# Side chains at the interface of a minibinder and a RelE/StbE toxin

Target, a RelE/StbE family addiction module toxin from Thermodesulfobacteriota, or possibly one domain of it: MYALRFSTAALKALRKASPDVAGRIRTKLDELAQDPFAAPNVKKLTNHPGYRLRVGDWRVLYLIQQEEVVIQVVEIGQRKEVYR

Starting binder, a minibinder of 94 residues: MSILDRASSEEGRREVFREFEELVRRGNHEALIAILNAVIREIEERAEKDAEALNNLAYILLKLEQIVTDRRAREVIHELFGVVIDALEEIESQ

The predicted pose of the binder on its target:
């Protein structure tokens, strides 16, 4: 239903991730695009525009552009410093 | 309609990937390589580029890379991915 759009940083991160990790993230992103408001493992960020999707140790930062019916993937990276 | 034009919609993106996946399944690496090289030429020749189509194409290539084992086909996939990223960065800088 929603189109996926990726920043160049997100695309490069997906390319650098291991095939297994990239595949898991891709599967979850395809699921997110079908129904972004019913997706599990998501969180609306309080002090940042957008949402966060959790995929194992990885996090996907994204925006929902409802009028355009687009999910803009802004950043993909491993979980930030839980212990720092 | 070219691959790049078809990639501009979600339906076209899925159709294009399915066609590439079928070529891989049949072992037709030569046809896949020819098509990918034609897409490289199209991107290089177009005066105006559609960021939506390029973005969808990048996603297609990421998925394709995970199923292609042929060394020459993988080299062309990597080359095209670089061409797509460069084109997207060019659009972003304008």
């Amino acid at each position: 239903m929603y189109a996926l759009r990726f920043s160049t940083a997100a695309l490069k991160a997906l390319r650098k991730a291991s095939p297994d990790v990239a595949g898991r993230i891709r599967t979850k992103l395809d699921e997110l695009a079908q129904d972004p408001f019913a997706a599990p493992n998501v969180k609306k960020l309080t002090n940042h525009p957008g949402y966060r999707l959790r995929v194992g140790d990885w996090r996907v930062l994204y925006l929902i552009q409802q009028e355009e019916v687009v999910i803009q993937v802004v950043e993909i990276g491993q979980r930030k410093e839980v212990y720092r | 309609m070219s691959i790049l034009d078809r990639a501009s919609s979600e339906e076209g993106r899925r159709e294009v990937f399915r066609e590439f996946e079928e070529l891989v399944r049949r072992g037709n690496h030569e046809a896949l390589i020819a098509i990918l090289n034609a897409v490289i030429r199209e991107i290089e020749e177009r005066a105006e580029k559609d960021a939506e189509a390029l973005n969808n194409l990048a996603y297609i290539l990421l998925k394709l890379e995970q199923i292609v084992t042929d060394r020459r086909a993988r080299e062309v996939i990597h080359e095209l991915f670089g061409v797509v990223i460069d084109a997207l960065e060019e659009i972003e800088s304008q």

The site combined the target's strand residues L4, R5 and F6 with a largely helical surface running from T8 to D30. It offered hydrophobic side chains such as L11 and L14 alongside the basic R5, K12, R15 and R26. The binder met it with helices 4 and 5. All structures and outcomes here were predicted by computer, and binding was never measured.

## Helix 5 along target T8 to R15

The binder substitution E89S left predicted binding about the same and was not kept. Glutamate had rested against target T8 and formed a salt bridge with K12, whereas serine only grazed T8. The ion pair apparently contributed little, as is common when water competes for the charges.

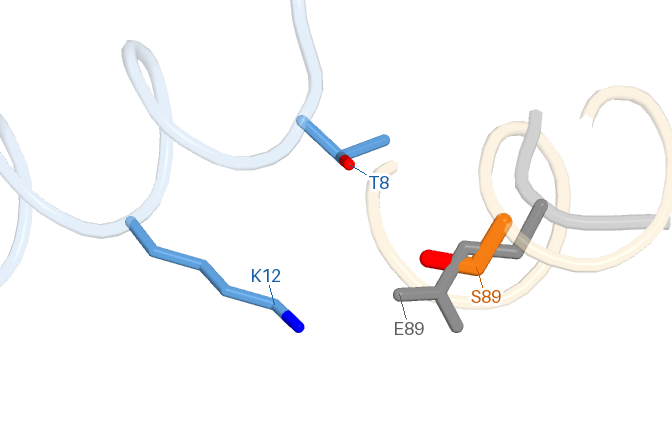
Binder E89S near target T8 and K12, with the old side chain gray, the new one orange and target residues blue. In every panel, a dashed line is a polar contact in that particular model; the text counts only contacts that most of the models share.

H78Y scored above the starting binder and became the best design so far. Histidine had scarcely reached target R15. Tyrosine lay against it, and the binder backbone at this position hydrogen-bonded to it. Binder I85 also gained contact with R15, and binder Q66 with target G23. The larger ring probably gave the arginine a better surface to rest on.

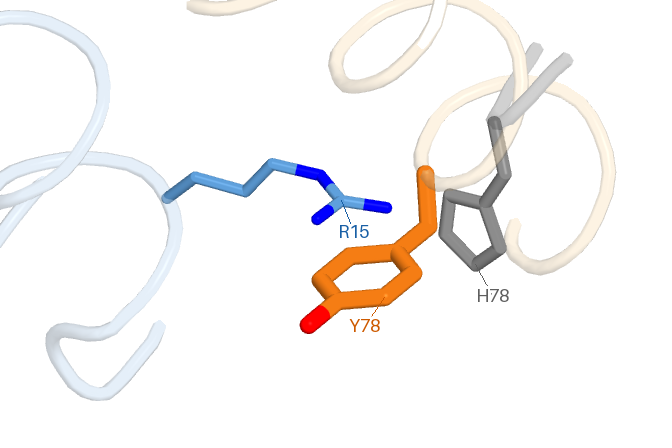
Binder H78Y beside target R15.

Predicted binding was weaker when F81L was added to the H78Y design. Phenylalanine had spanned target L11 and R15, but leucine touched only R15. The smaller side chain presumably left part of the hydrophobic patch uncovered.

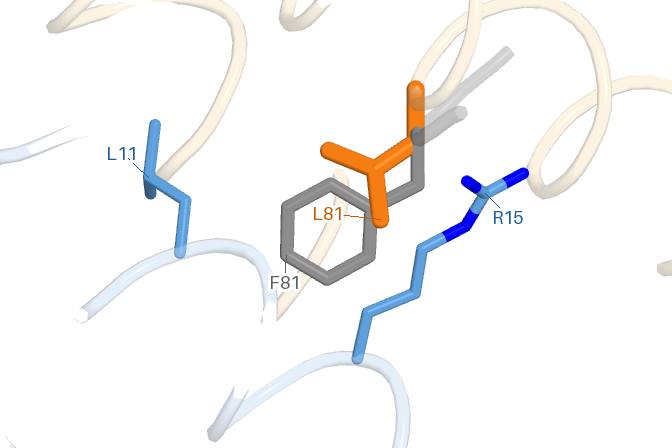
Binder F81L with target L11 and R15.

## The middle of helix 4

N55H scored far below the best design so far. Asparagine had fitted against target R5 and F6 while hydrogen-bonding to the F6 backbone. Histidine kept the bond but lost the packing, suggesting that the fit against this strand mattered beyond the hydrogen bond alone.

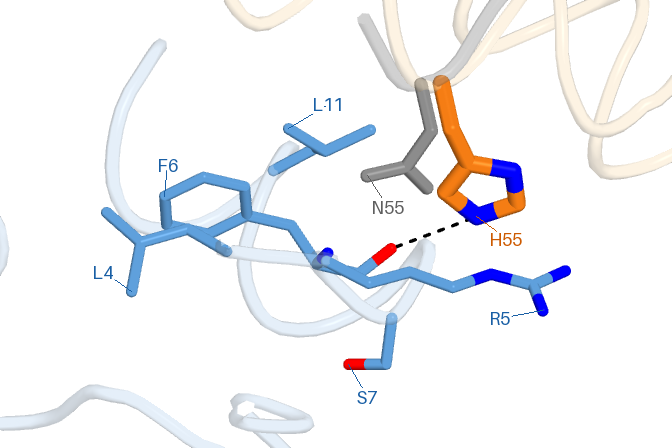
Binder N55H among target L4, R5, F6, S7 and L11.

A58M was predicted to destabilize the complex greatly. Alanine's methyl group had sat against target L11, and the mutant could not be placed reliably on the target. Crowding by the longer methionine was a plausible cause, though there were no dependable contacts to confirm it.

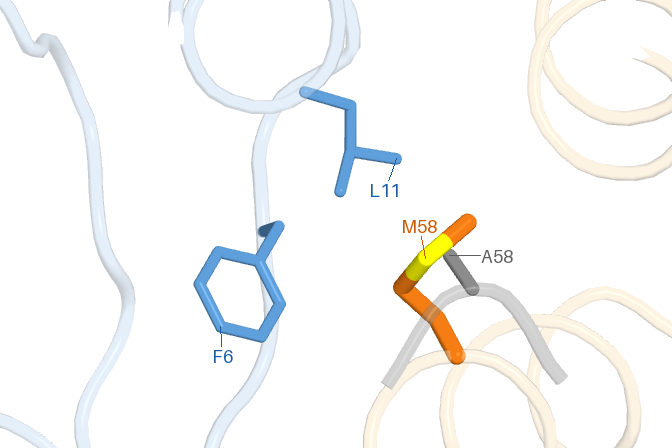
Binder A58M near target F6 and L11.

N55E was expected to hurt badly. The neutral amide that had engaged target R5 and F6 became a longer, charged group, and no trustworthy arrangement of the complex emerged. A carboxylate cannot donate a hydrogen bond, which may have made it a poor partner for the strand backbone.

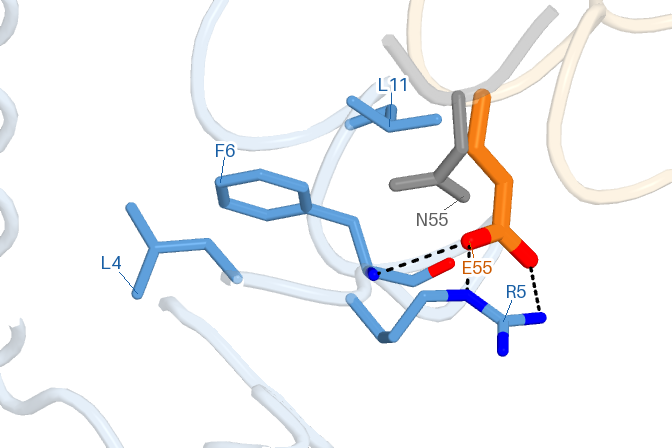
Binder N55E with target L4, R5, F6 and L11.

With Y59A, predicted binding was far weaker. Tyrosine had contacted target L4, F6 and R26 and hydrogen-bonded to D30. Alanine offered only a hydrogen bond from its backbone to R26. New contacts elsewhere, including binder L62 with target F6 and binder Q66 with target T27, evidently could not replace the ring and its hydroxyl.

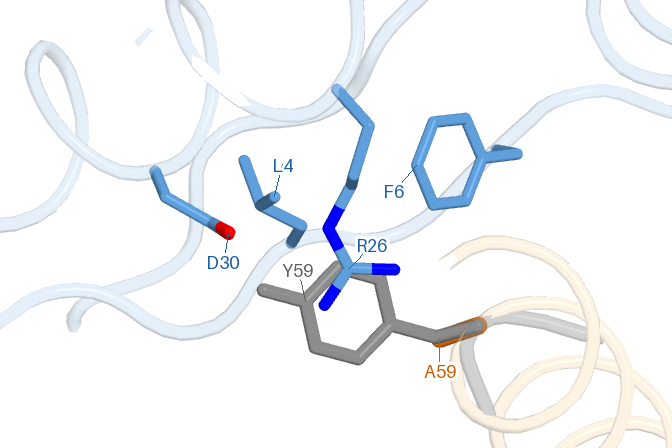
Binder Y59A facing target L4, F6, R26 and D30.

The L62Y mutant scored far below the H78Y design. Leucine had made a hydrophobic contact with target L14, while the tyrosine mutant had no well-defined binding position. A bulky ring with a polar tip may have been too much for this space.

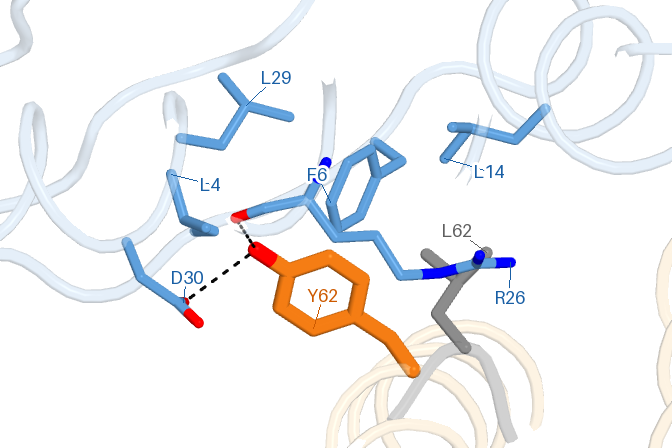
Binder L62Y amid target L4, F6, L14, R26, L29 and D30.

Y59E was predicted to destabilize the complex severely. Glutamate formed a salt bridge with target R26 but gave up tyrosine's contacts with L4, F6 and D30. Binder N55 also lost its packing against target R5 and F6. An attractive charge pair seemed a poor trade for a residue that linked the target's strand and helix.

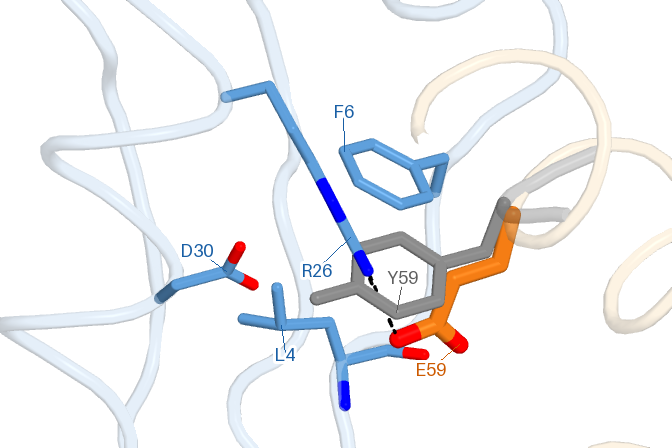
Binder Y59E with target L4, F6, R26 and D30.

A58G weakened predicted binding. Without the methyl group that had met target L11, the position made no lasting contact, and glycine also tends to loosen helices. Taken with A58M, this suggested a small space that alanine filled well.

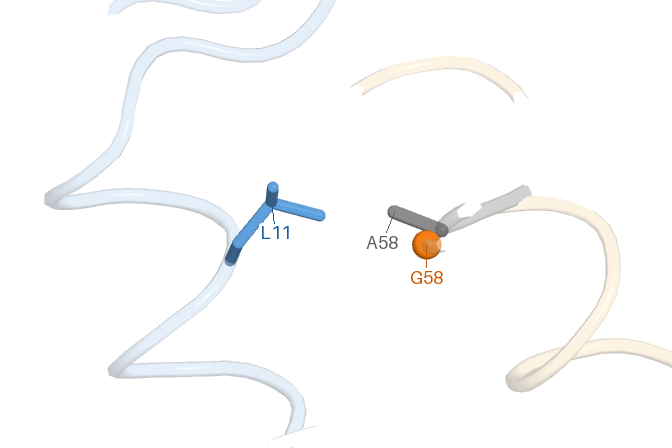
Binder A58G opposite target L11.

## Around target P19 and R26

R74Q scored level with the best design so far. Arginine had only brushed target P19, and glutamine made no consistent contact, so there was probably little to lose.

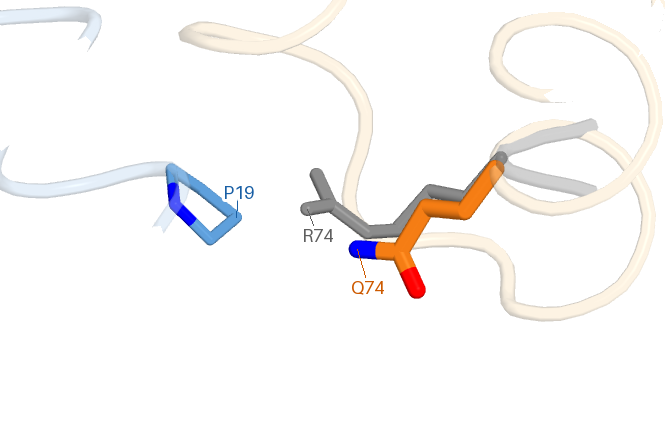
Binder R74Q near target P19.

K63M was expected neither to help nor to hurt, and H78Y remained the only substitution carried forward. Lysine and methionine both lay alongside target R26. That contact seemed to depend on a long, flexible side chain more than on charge.

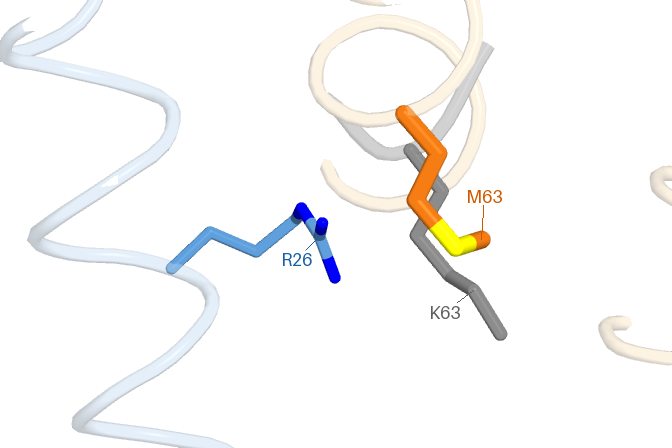
Binder K63M alongside target R26.

Q66I made predicted binding much weaker. Glutamine had hydrogen-bonded to the backbone of target P19 and touched G23, while isoleucine leaned on R26 instead. The neighbours rearranged too: binder K63 lost R26, and binder E65 formed a salt bridge with it. A branched, nonpolar residue was probably ill suited to a spot that used a long side chain's polar tip.

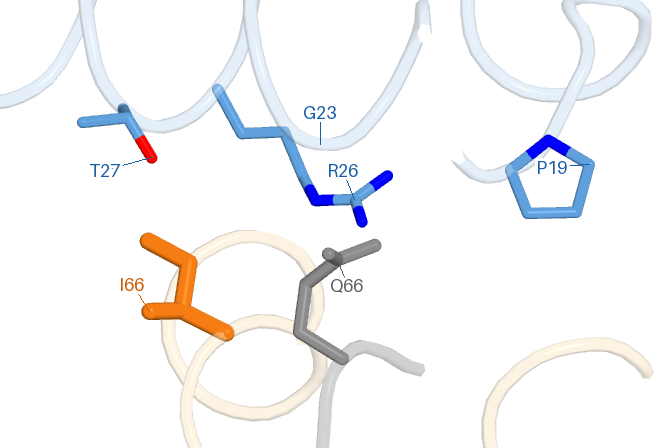
Binder Q66I with target P19, G23, R26 and T27.

## The target's strand and D30

Y59F scored far below the best design so far. Phenylalanine preserved the contacts with target L4 and F6 but lost the hydrogen bond to D30 and the contact with R26, which binder K63 also lost. Because only the hydroxyl had been removed, this mutant pointed most directly to its importance. Alanine and glutamate had likewise lacked the D30 bond.

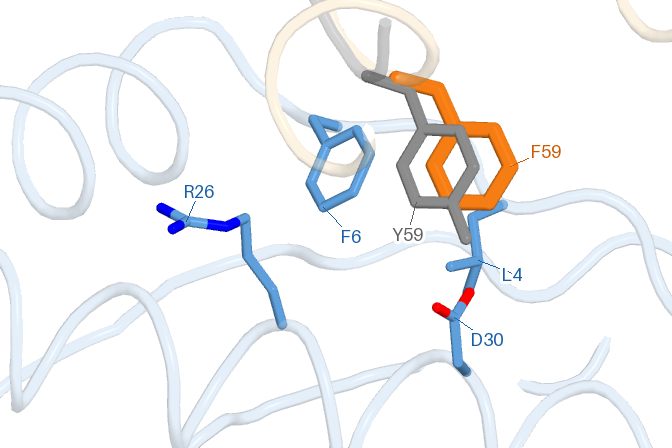
Binder Y59F beside target L4, F6, R26 and D30.

A large drop in predicted binding followed N55K. Lysine touched target F6 and L11 but lacked asparagine's contact with R5 and its bond to the F6 backbone. Binder Y59 also lost target L4 and its bond to D30. Histidine, glutamate and lysine differ in charge but are all larger than asparagine, so a compact polar group appeared to fit best.

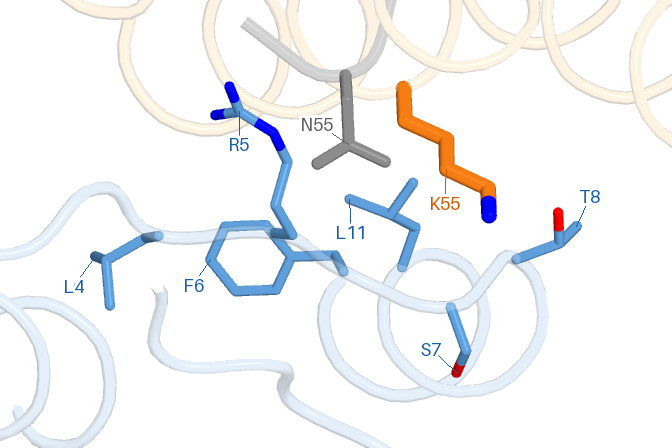
Binder N55K near target L4 through T8 and L11.

## The target surface from L11 to R26

E65R was predicted to stabilize the complex, making H78Y+E65R the best design so far. Glutamate had made only glancing contact with target P19 and A22. Arginine settled against P19 and hydrogen-bonded to the backbone of L14, R15 and A17. Carbonyls left exposed where a helix runs into a loop are good partners for a guanidinium group. These bonds apparently outweighed the loss of binder Y59's packing against target L4 and F6.

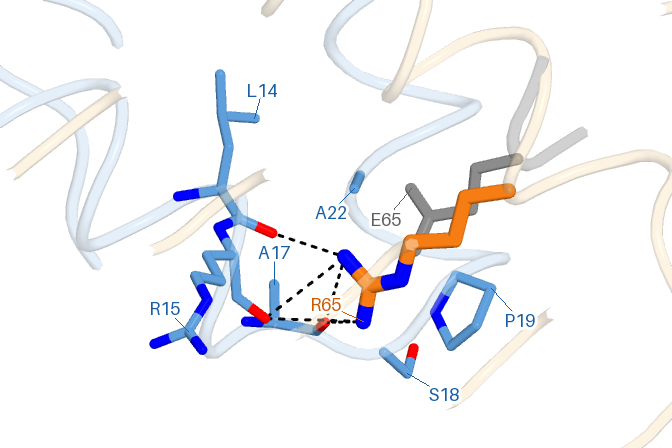
Binder E65R with target L14, R15, A17, S18, P19 and A22.

Adding Q66E made predicted binding stronger, and H78Y+E65R+Q66E was carried forward. In the preceding design, glutamine had touched target G23 and hydrogen-bonded to R26. Glutamate kept G23, lay against R26 and formed a salt bridge with it, while binder R65 gained a bond to the backbone of target S18. Unlike isoleucine, glutamate retained glutamine's shape and added a complementary charge, which probably explained the gain.

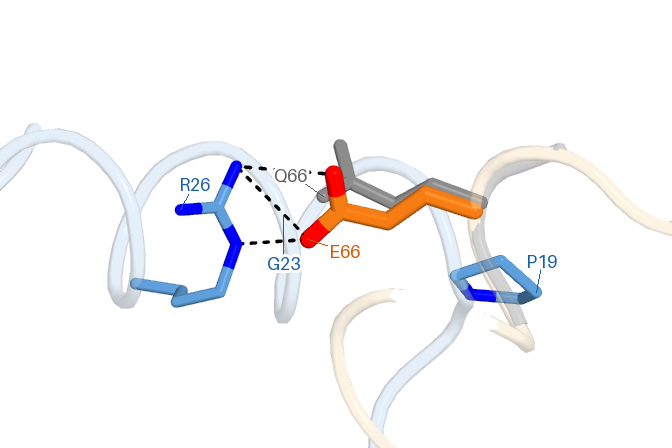
Binder Q66E near target P19, G23 and R26.

F81L, now made on H78Y+E65R+Q66E, scored about the same as that design and was not kept. Leucine again held target R15 and lost L11. Binder Y59 gained a hydrogen bond to target R26, binder K63 came near R26's like charge, and binder R65 lost its bond to target S18. These shifts did not clearly explain why a substitution expected to hurt earlier was tolerated here.

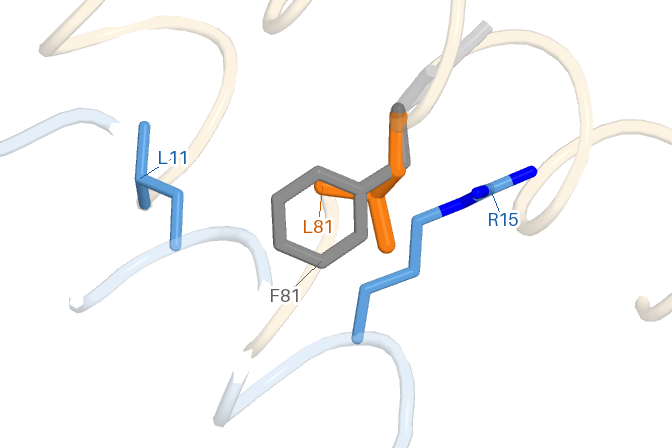
Binder F81L beside target L11 and R15.

## The whole interface

The best design overall was H78Y+E65R+Q66E. It scored far above the start, and its interface was predicted with confidence.

Final binder: MSILDRASSEEGRREVFREFEELVRRGNHEALIAILNAVIREIEERAEKDAEALNNLAYILLKLREIVTDRRAREVIYELFGVVIDALEEIESQ

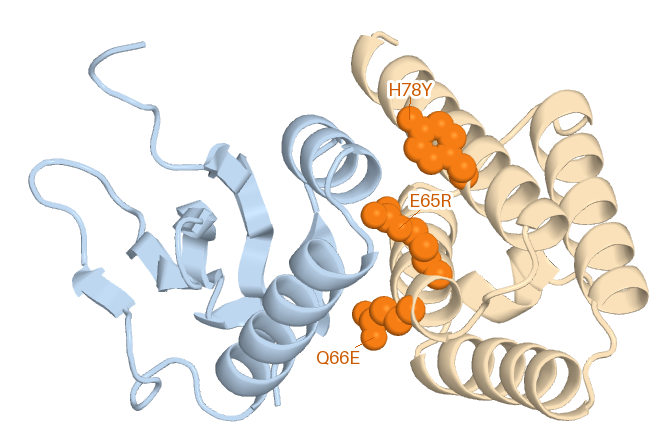
The final complex, with the target pale blue, the binder pale orange and the side chains from H78Y+E65R+Q66E as orange spheres.

The predictions favored a closely fitted core on binder helix 4. It needed a compact asparagine at 55 for the target's F6 backbone, alanine at 58 against L11, leucine at 62 against L14, and tyrosine at 59 with its hydroxyl reaching D30. Around that core, they favored arginine at 65 for the target backbone from L14 to S18, glutamate at 66 for R26, and tyrosine at 78 against R15.

Binder positions 63, 74 and 89 each tolerated the substitution tried, and the preference for phenylalanine at 81 depended on the rest of the design. The changes to avoid, by these predictions, were larger side chains at 55, 58 or 62, glycine at 58, a branched hydrophobic residue at 66, and loss of the tyrosine hydroxyl at 59.